# Mutating a minibinder against enolase, step by step

Target, enolase: MSTLPRRFEILLVPEHVEDRGGAAVEDSAVRTAVVETTGERGASGYPRYAGHGIVADVDPETRTVEALLVDGSELDYGLTALVRDWEPG

Starting minibinder: SLRELGRTMSDAQLDAFAALEKRIYLRFGPQGQREHPEYHLSEAEKFLTEEQMTAFRAIVRRHAPQ

Predicted structure:
Amino acid sequence: MSTLPRRFEILLVPEHVEDRGGAAVEDSAVRTAVVETTGERGASGYPRYAGHGIVADVDPETRTVEALLVDGSELDYGLTALVRDWEPG
Amino acid sequence: SLRELGRTMSDAQLDAFAALEKRIYLRFGPQGQREHPEYHLSEAEKFLTEEQMTAFRAIVRRHAPQ
Repeated sequence: MSTLPRRFEILLVPEHVEDRGGAAVEDSAVRTAVVETTGERGASGYPRYAGHGIVADVDPETRTVEALLVDGSELDYGLTALVRDWEPG
Repeated sequence: SLRELGRTMSDAQLDAFAALEKRIYLRFGPQGQREHPEYHLSEAEKFLTEEQMTAFRAIVRRHAPQ
């Protein structure tokens, strides 16, 4: 049974902290947002999620961001986007 | 890349650089690094070594708008 997650959390973090583990990543995030499924796929072919000015196409199997807009623009250099599960409760 | 540069930094430098990245984002928005390269460089110079700054200037130059 494969049901796409309704929500993911997106963290925008400096590239240099990506490899340093969960606590460092959270402390260094410049922006976090919960995004919800749009019910559509982006041009990338992956499910599109949106919320709080972020539009992200996410590969739900690998938990990777395959396309991203932040307030309508490409992500700045030196930043990367990470995906985490979002669970109620 | 910034990942490679980051591997040369001490823990204190990593914290300072992450704080700088966050300040730029919050003050200047999601494109703040490419729109304000002089600010990015001048602030980083306060805590990076000359060797690190040489590498960082090359990174900024590659991504700064014309």

Every structure and every effect on binding described here comes from computation, not experiment.

## 1. E4R + Y25F

The starting design is the first template, meaning the best design so far. Its E4 has no stable target contact, while Y25 rests against target V30, R31 and L79 and hydrogen-bonds to R31. Is the E4R + Y25F variant a tighter or a looser binder?

Neither; predicted affinity about matches the template's. F25 loses the hydrogen bond but keeps all three neighbors, suggesting that the ring matters more than its hydroxyl.

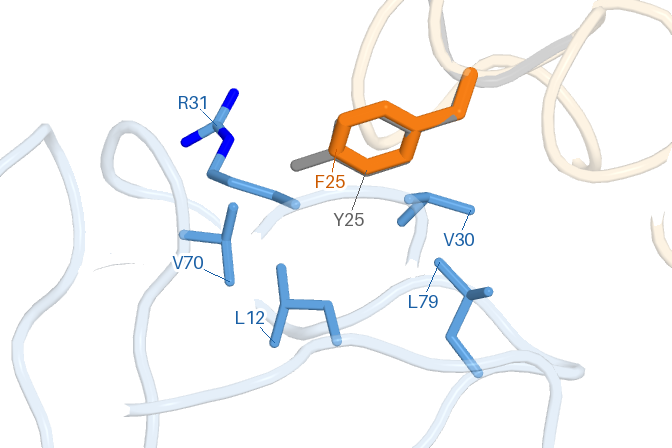
Y25F beside target V30, R31 and L79, with the old side chain gray, the new one orange and target residues blue. Only one of the repeated predictions is pictured each time, with dashes for its possible hydrogen bonds; the description keeps to bonds found in a majority of the models.

## 2. R34H + I59Y

Binder R34 forms a salt bridge with target D76 and, like I59, touches target Y77. Is the binder improved by R34H + I59Y?

It appears not; predicted binding worsens. Y59 gains a hydrogen bond to the target's G78 backbone, but the salt bridge disappears and binder H40 leaves Y77. Either mutation could be responsible.

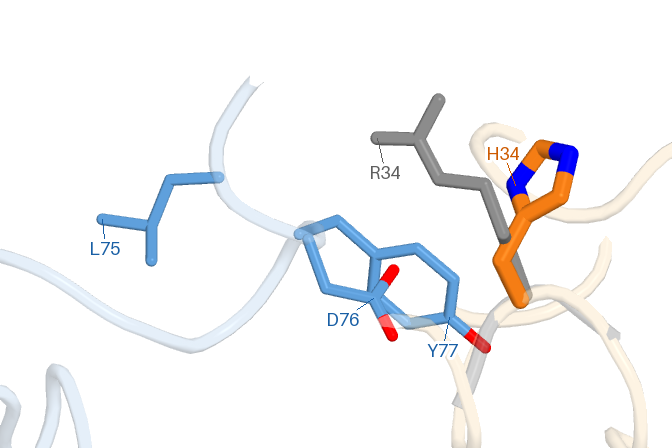
R34H near target D76 and Y77.

## 3. H40W

Binder H40 touches and hydrogen-bonds to target Y77. Would the H40W variant bind more weakly than the template, or more strongly?

More weakly, the prediction says. W40 touches Y77 without the hydrogen bond, and binder Q33 and R34 stop nestling against that tyrosine. The larger ring may crowd them out.

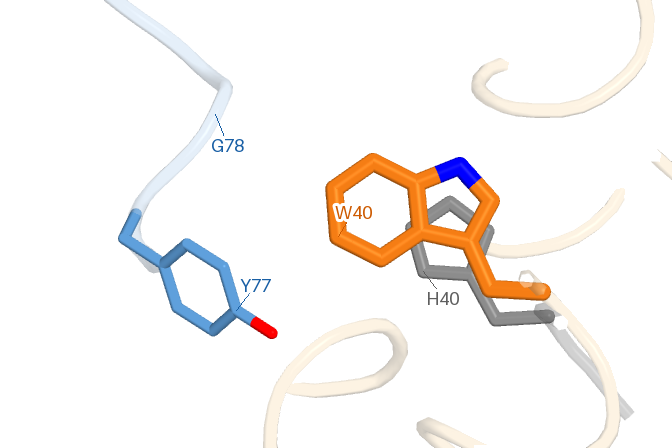
H40W beside target Y77 and G78.

## 4. K22V

Binder K22 lies against target V30 and hydrogen-bonds to the target's A29 backbone. Does K22V make a tighter or a looser binder?

Looser, as modelled. Valine keeps the V30 contact, but its side chain cannot donate a hydrogen bond, which probably contributes. Binder D11 also loses its salt bridge to target R20.

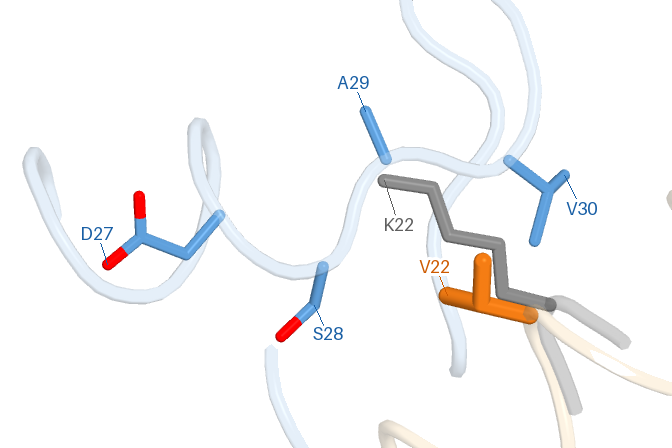
K22V near target A29 and V30.

## 5. K22T

Threonine, short but polar, now replaces the same lysine beside target A29 and V30. Does K22T improve the binder?

It appears not; predicted binding is far worse. The binder cannot be placed reliably on the target, so no contacts explain the size of the drop.

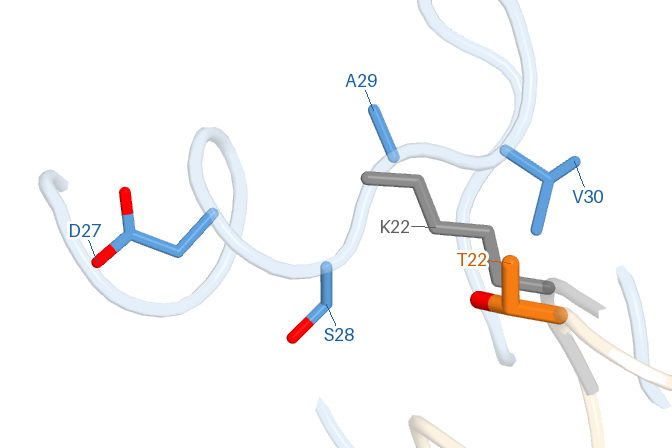
K22T with target D27 through V30.

## 6. R3K

Binder R3 forms salt bridges with target E15 and E18. Would R3K weaken binding or strengthen it?

Probably neither; the predictions are roughly equal. K3 still touches E15 and pairs with target E18 and D19, so this acidic patch seems to offer interchangeable partners.

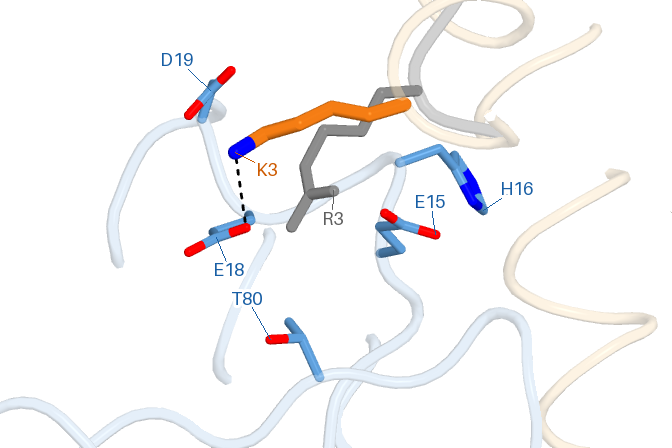
R3K near target E15, E18 and D19.

## 7. L2H

Binder L2 sits against target E15 and G78. Relative to the template, is the L2H variant tighter or looser?

Neither; computed affinity is similar. H2 keeps both neighbors and adds target Y77, while binder H40 loses its hold on that residue. Gains and losses may cancel.

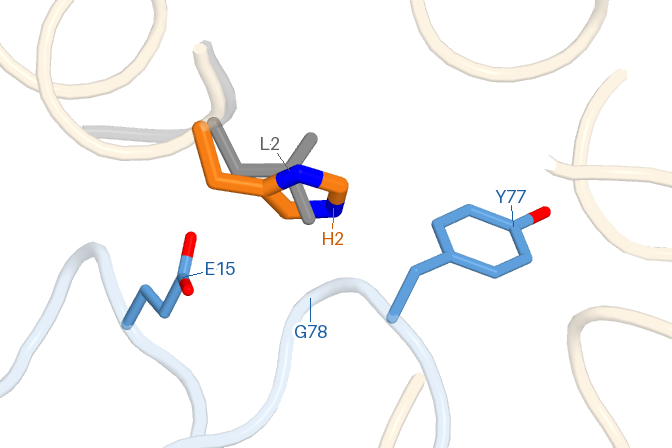
L2H beside target E15, Y77 and G78.

## 8. R34A

In the binder's loop, R34 meets target D76 through both backbone and side chain. Is the binder improved by R34A?

It appears not; modelled binding worsens. A34 retains the backbone hydrogen bond and touches target Y77, but loses the salt bridge and close fit with D76. This single mutation points to the value of arginine's reach and charge.

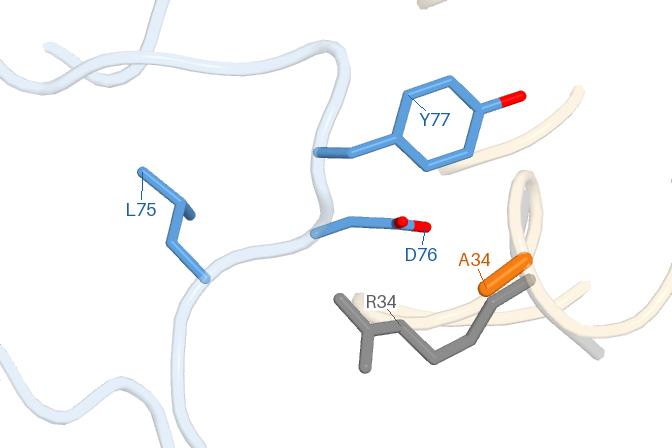
R34A near target D76 and Y77.

## 9. E21Q

E21, in the binder's second helix, leans on target P14. Would the E21Q variant bind more weakly or more strongly?

More strongly, by prediction, and it becomes the template. Q21 keeps P14 and adds hydrogen bonds to target H16 and the G78 backbone. The likely reason is that an amide can donate hydrogen bonds, which a charged carboxylate cannot.

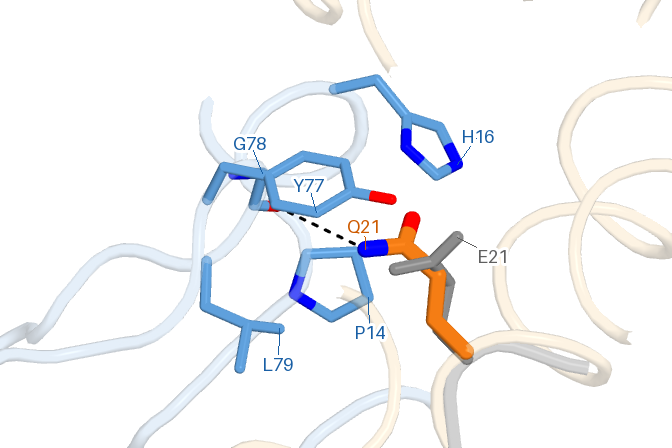
E21Q among target P14, H16 and G78.

## 10. D15N + Y25S

In this template, D15 forms a salt bridge with target R20, and Y25 covers target V30, R31 and L79. Is the D15N + Y25S variant tighter or looser?

Looser, as computed. N15 loses the bridge, and S25 reaches only V30. Both the missing charge and the missing ring could matter.

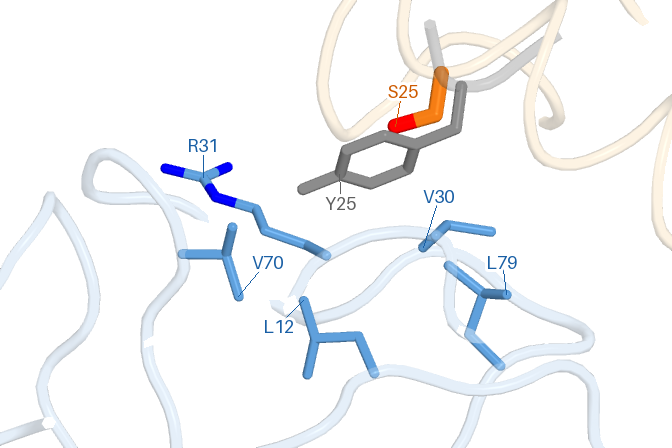
Y25S near target V30, R31 and L79.

## 11. R3N + Y25I

Binder R3 pairs with target E15 and E18, while Y25 hydrogen-bonds to target R31. Does R3N + Y25I improve the binder?

It appears not; predicted binding weakens. N3 contacts E15 but forms no salt bridges, and I25 keeps target V30 and L79 but loses R31. Isoleucine may cover this surface less well, though its effect is not isolated.

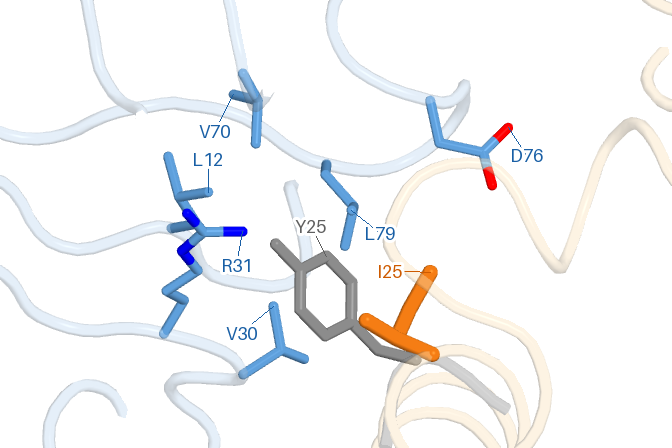
Y25I beside target V30, R31 and L79.

## 12. G6E

G6, in the binder's first helix, only grazes target H16. Would G6E weaken binding or strengthen it?

It is predicted to strengthen it, and joins the template. E6 lies against target E15 and H16, although binder L2 loses its contacts. Filling the space beside glycine, and perhaps steadying the helix, seems to outweigh placing two negative charges together.

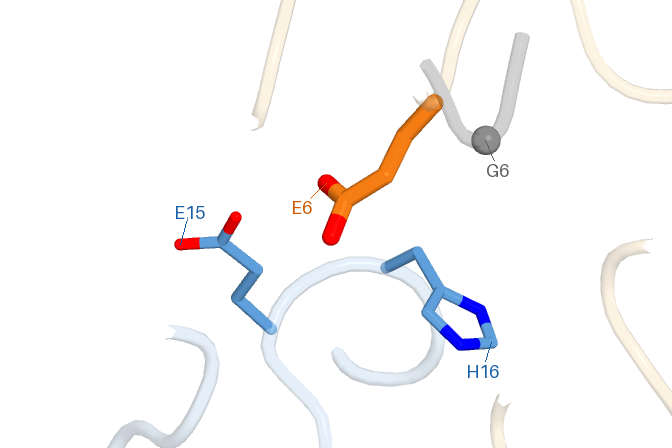
G6E beside target E15 and H16.

## 13. Q31Y + R34P

Binder Q31 touches target S73 and hydrogen-bonds to the E74 backbone, while R34 pairs with target D76. Is the Q31Y + R34P variant tighter or looser?

Far looser, in the prediction. Both new residues touch D76, but the E74 bond and salt bridge vanish, as do the backbone bonds from binder G32 and Q33 to D76. Proline may distort the loop, though tyrosine could share the blame.

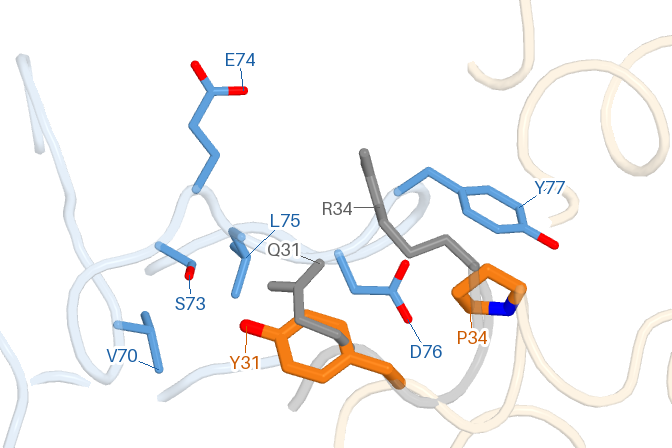
Q31Y + R34P near target S73, E74 and D76.

## 14. L41I

L41, in the binder's third helix, makes no lasting contact with the target. Is the binder improved by L41I?

It appears so; predicted binding improves, and the mutation is carried forward. I41 also stays off the target, but binder F17 and Q21 regain contacts with target H16, and R34 regains its backbone bond to target D76. The effect is presumably indirect.

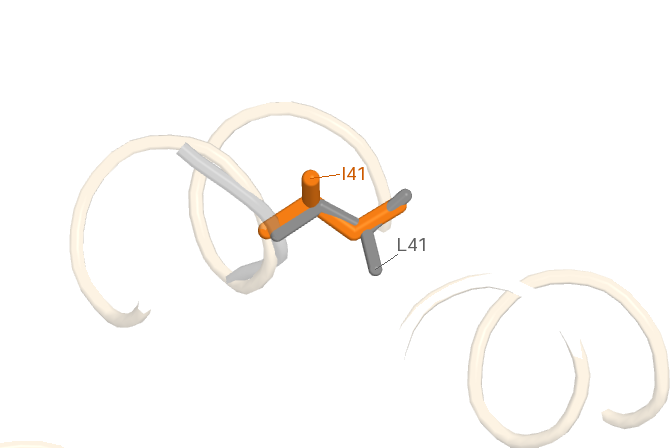
L41I, with no target residue close enough to draw.

## 15. E6Y + F17L

Binder E6 and F17 both touch target H16, and E6 sits near the like charge of target E15. Would the E6Y + F17L variant bind more weakly or more strongly?

More strongly, as modelled, making it the new template. Y6 touches both residues and hydrogen-bonds to E15, while L17 keeps H16. Trading repulsion for a hydrogen bond plausibly helps, but neither mutation is tested alone.

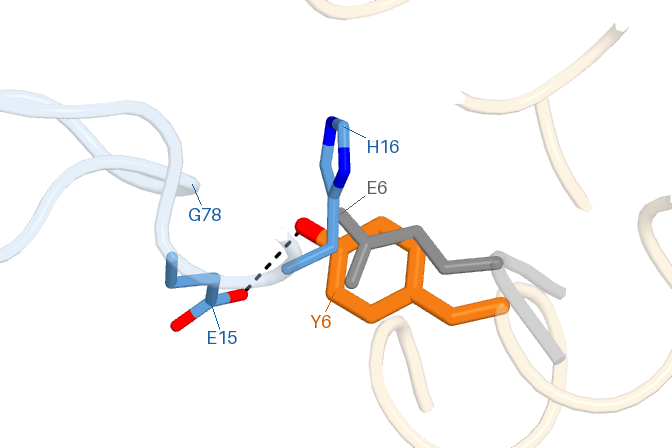
E6Y beside target E15 and H16.

## 16. K22R

Binder K22 now hydrogen-bonds to the target backbone at D27 and A29. Does K22R make a tighter or a looser binder?

Neither; expected affinity is about equal, and lysine stays. R22 keeps the A29 bond and touches target V30. Unlike valine and threonine, it offers a long hydrogen-bond donor, which may be what this site needs.

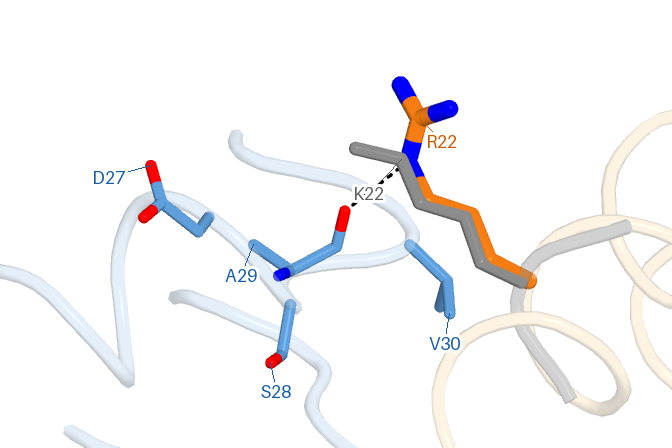
K22R near target D27, A29 and V30.

## 17. D15K + Y25L

Binder D15 pairs with target R20, and Y25 spans target V30, R31 and L79. Does D15K + Y25L improve the binder?

It appears not; predicted binding falls sharply. K15 loses the pairing, although binder D11 picks it up. L25 retains only V30, and binder K22 loses its bond to target A29. Charge reversal and ring loss may both contribute.

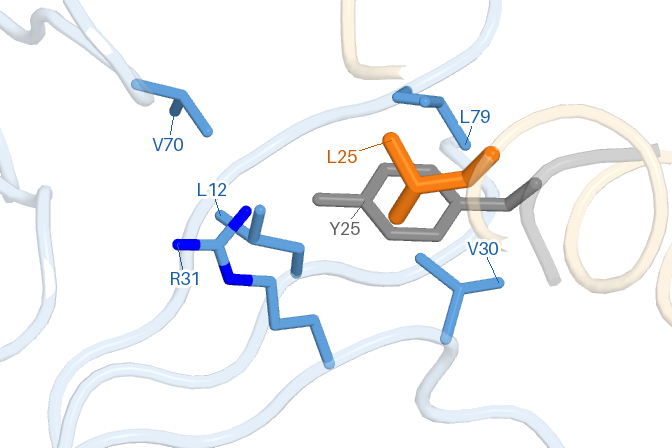
Y25L near target V30, R31 and L79.

## 18. L26I

Binder L26 just brushes target V30. Would L26I weaken binding or strengthen it?

Probably neither; the predictions are close, and the template stands. I26 has no persistent contact, suggesting that the original touch adds little.

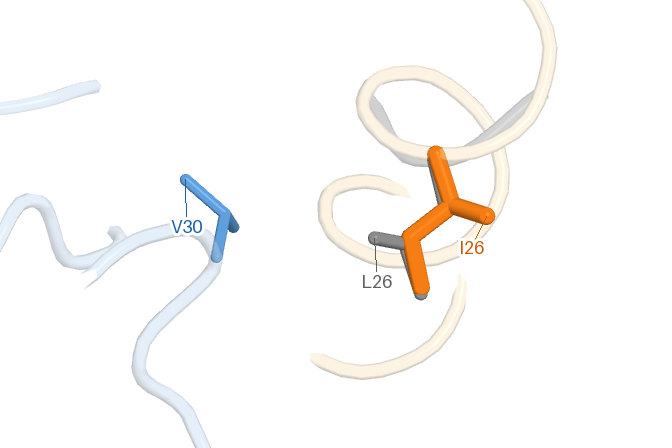
L26I near target V30.

## 19. R3M

Binder R3 still forms salt bridges with target E15 and E18. Is the R3M variant tighter or looser than the template?

Neither; computed affinity is similar, and arginine stays. M3 merely skims E15, so these bridges seem to bring little net benefit, perhaps because water competes for the charges.

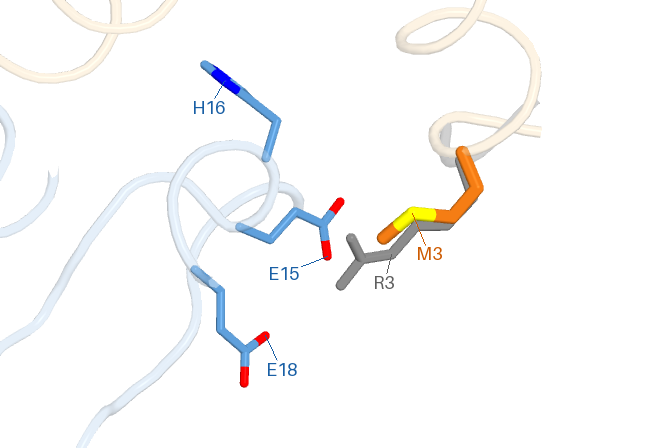
R3M near target E15 and E18.

## The resulting design

The best design carries G6Y + F17L + E21Q + L41I and is predicted to bind far better than the start.

Final sequence: SLRELYRTMSDAQLDALAALQKRIYLRFGPQGQREHPEYHISEAEKFLTEEQMTAFRAIVRRHAPQ

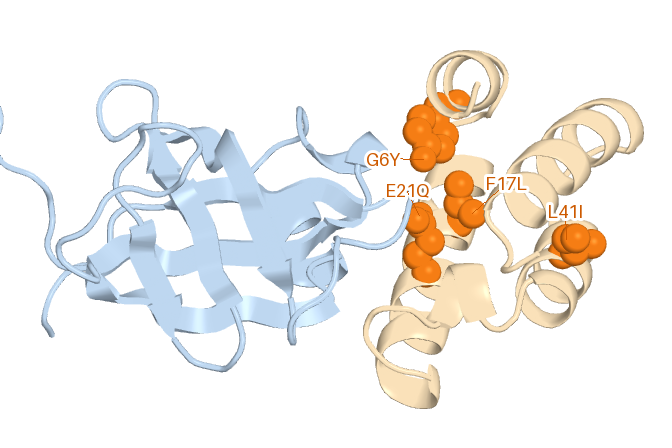
The final complex, with the target pale blue, the binder pale orange and side chains that differ from the start as orange spheres.

## What this target wants

Around target P14, E15 and H16, the predictions favor neutral side chains that fill space and donate hydrogen bonds: glutamine at binder position 21 and tyrosine at 6, the latter tested together with leucine at 17. Near target A29 and V30, they favor a long, positive donor at binder position 22 and probably an aromatic ring at 25. Binder D15 suits target R20, although every replacement of it comes with a second mutation, as does every change at 25.

At target D76 and Y77, the predictions favor preserving the backbone bonds of binder residues 32 to 34, with arginine at 34 and histidine at 40. Isoleucine at 41 appears to help indirectly, while binder positions 2, 3, 4 and 26 tolerate some change.

The predictions argue against short side chains at 22, tryptophan at 40 and replacing the arginine at 34. Less certainly, they discourage removing the ring at 25 or the negative charge at 15.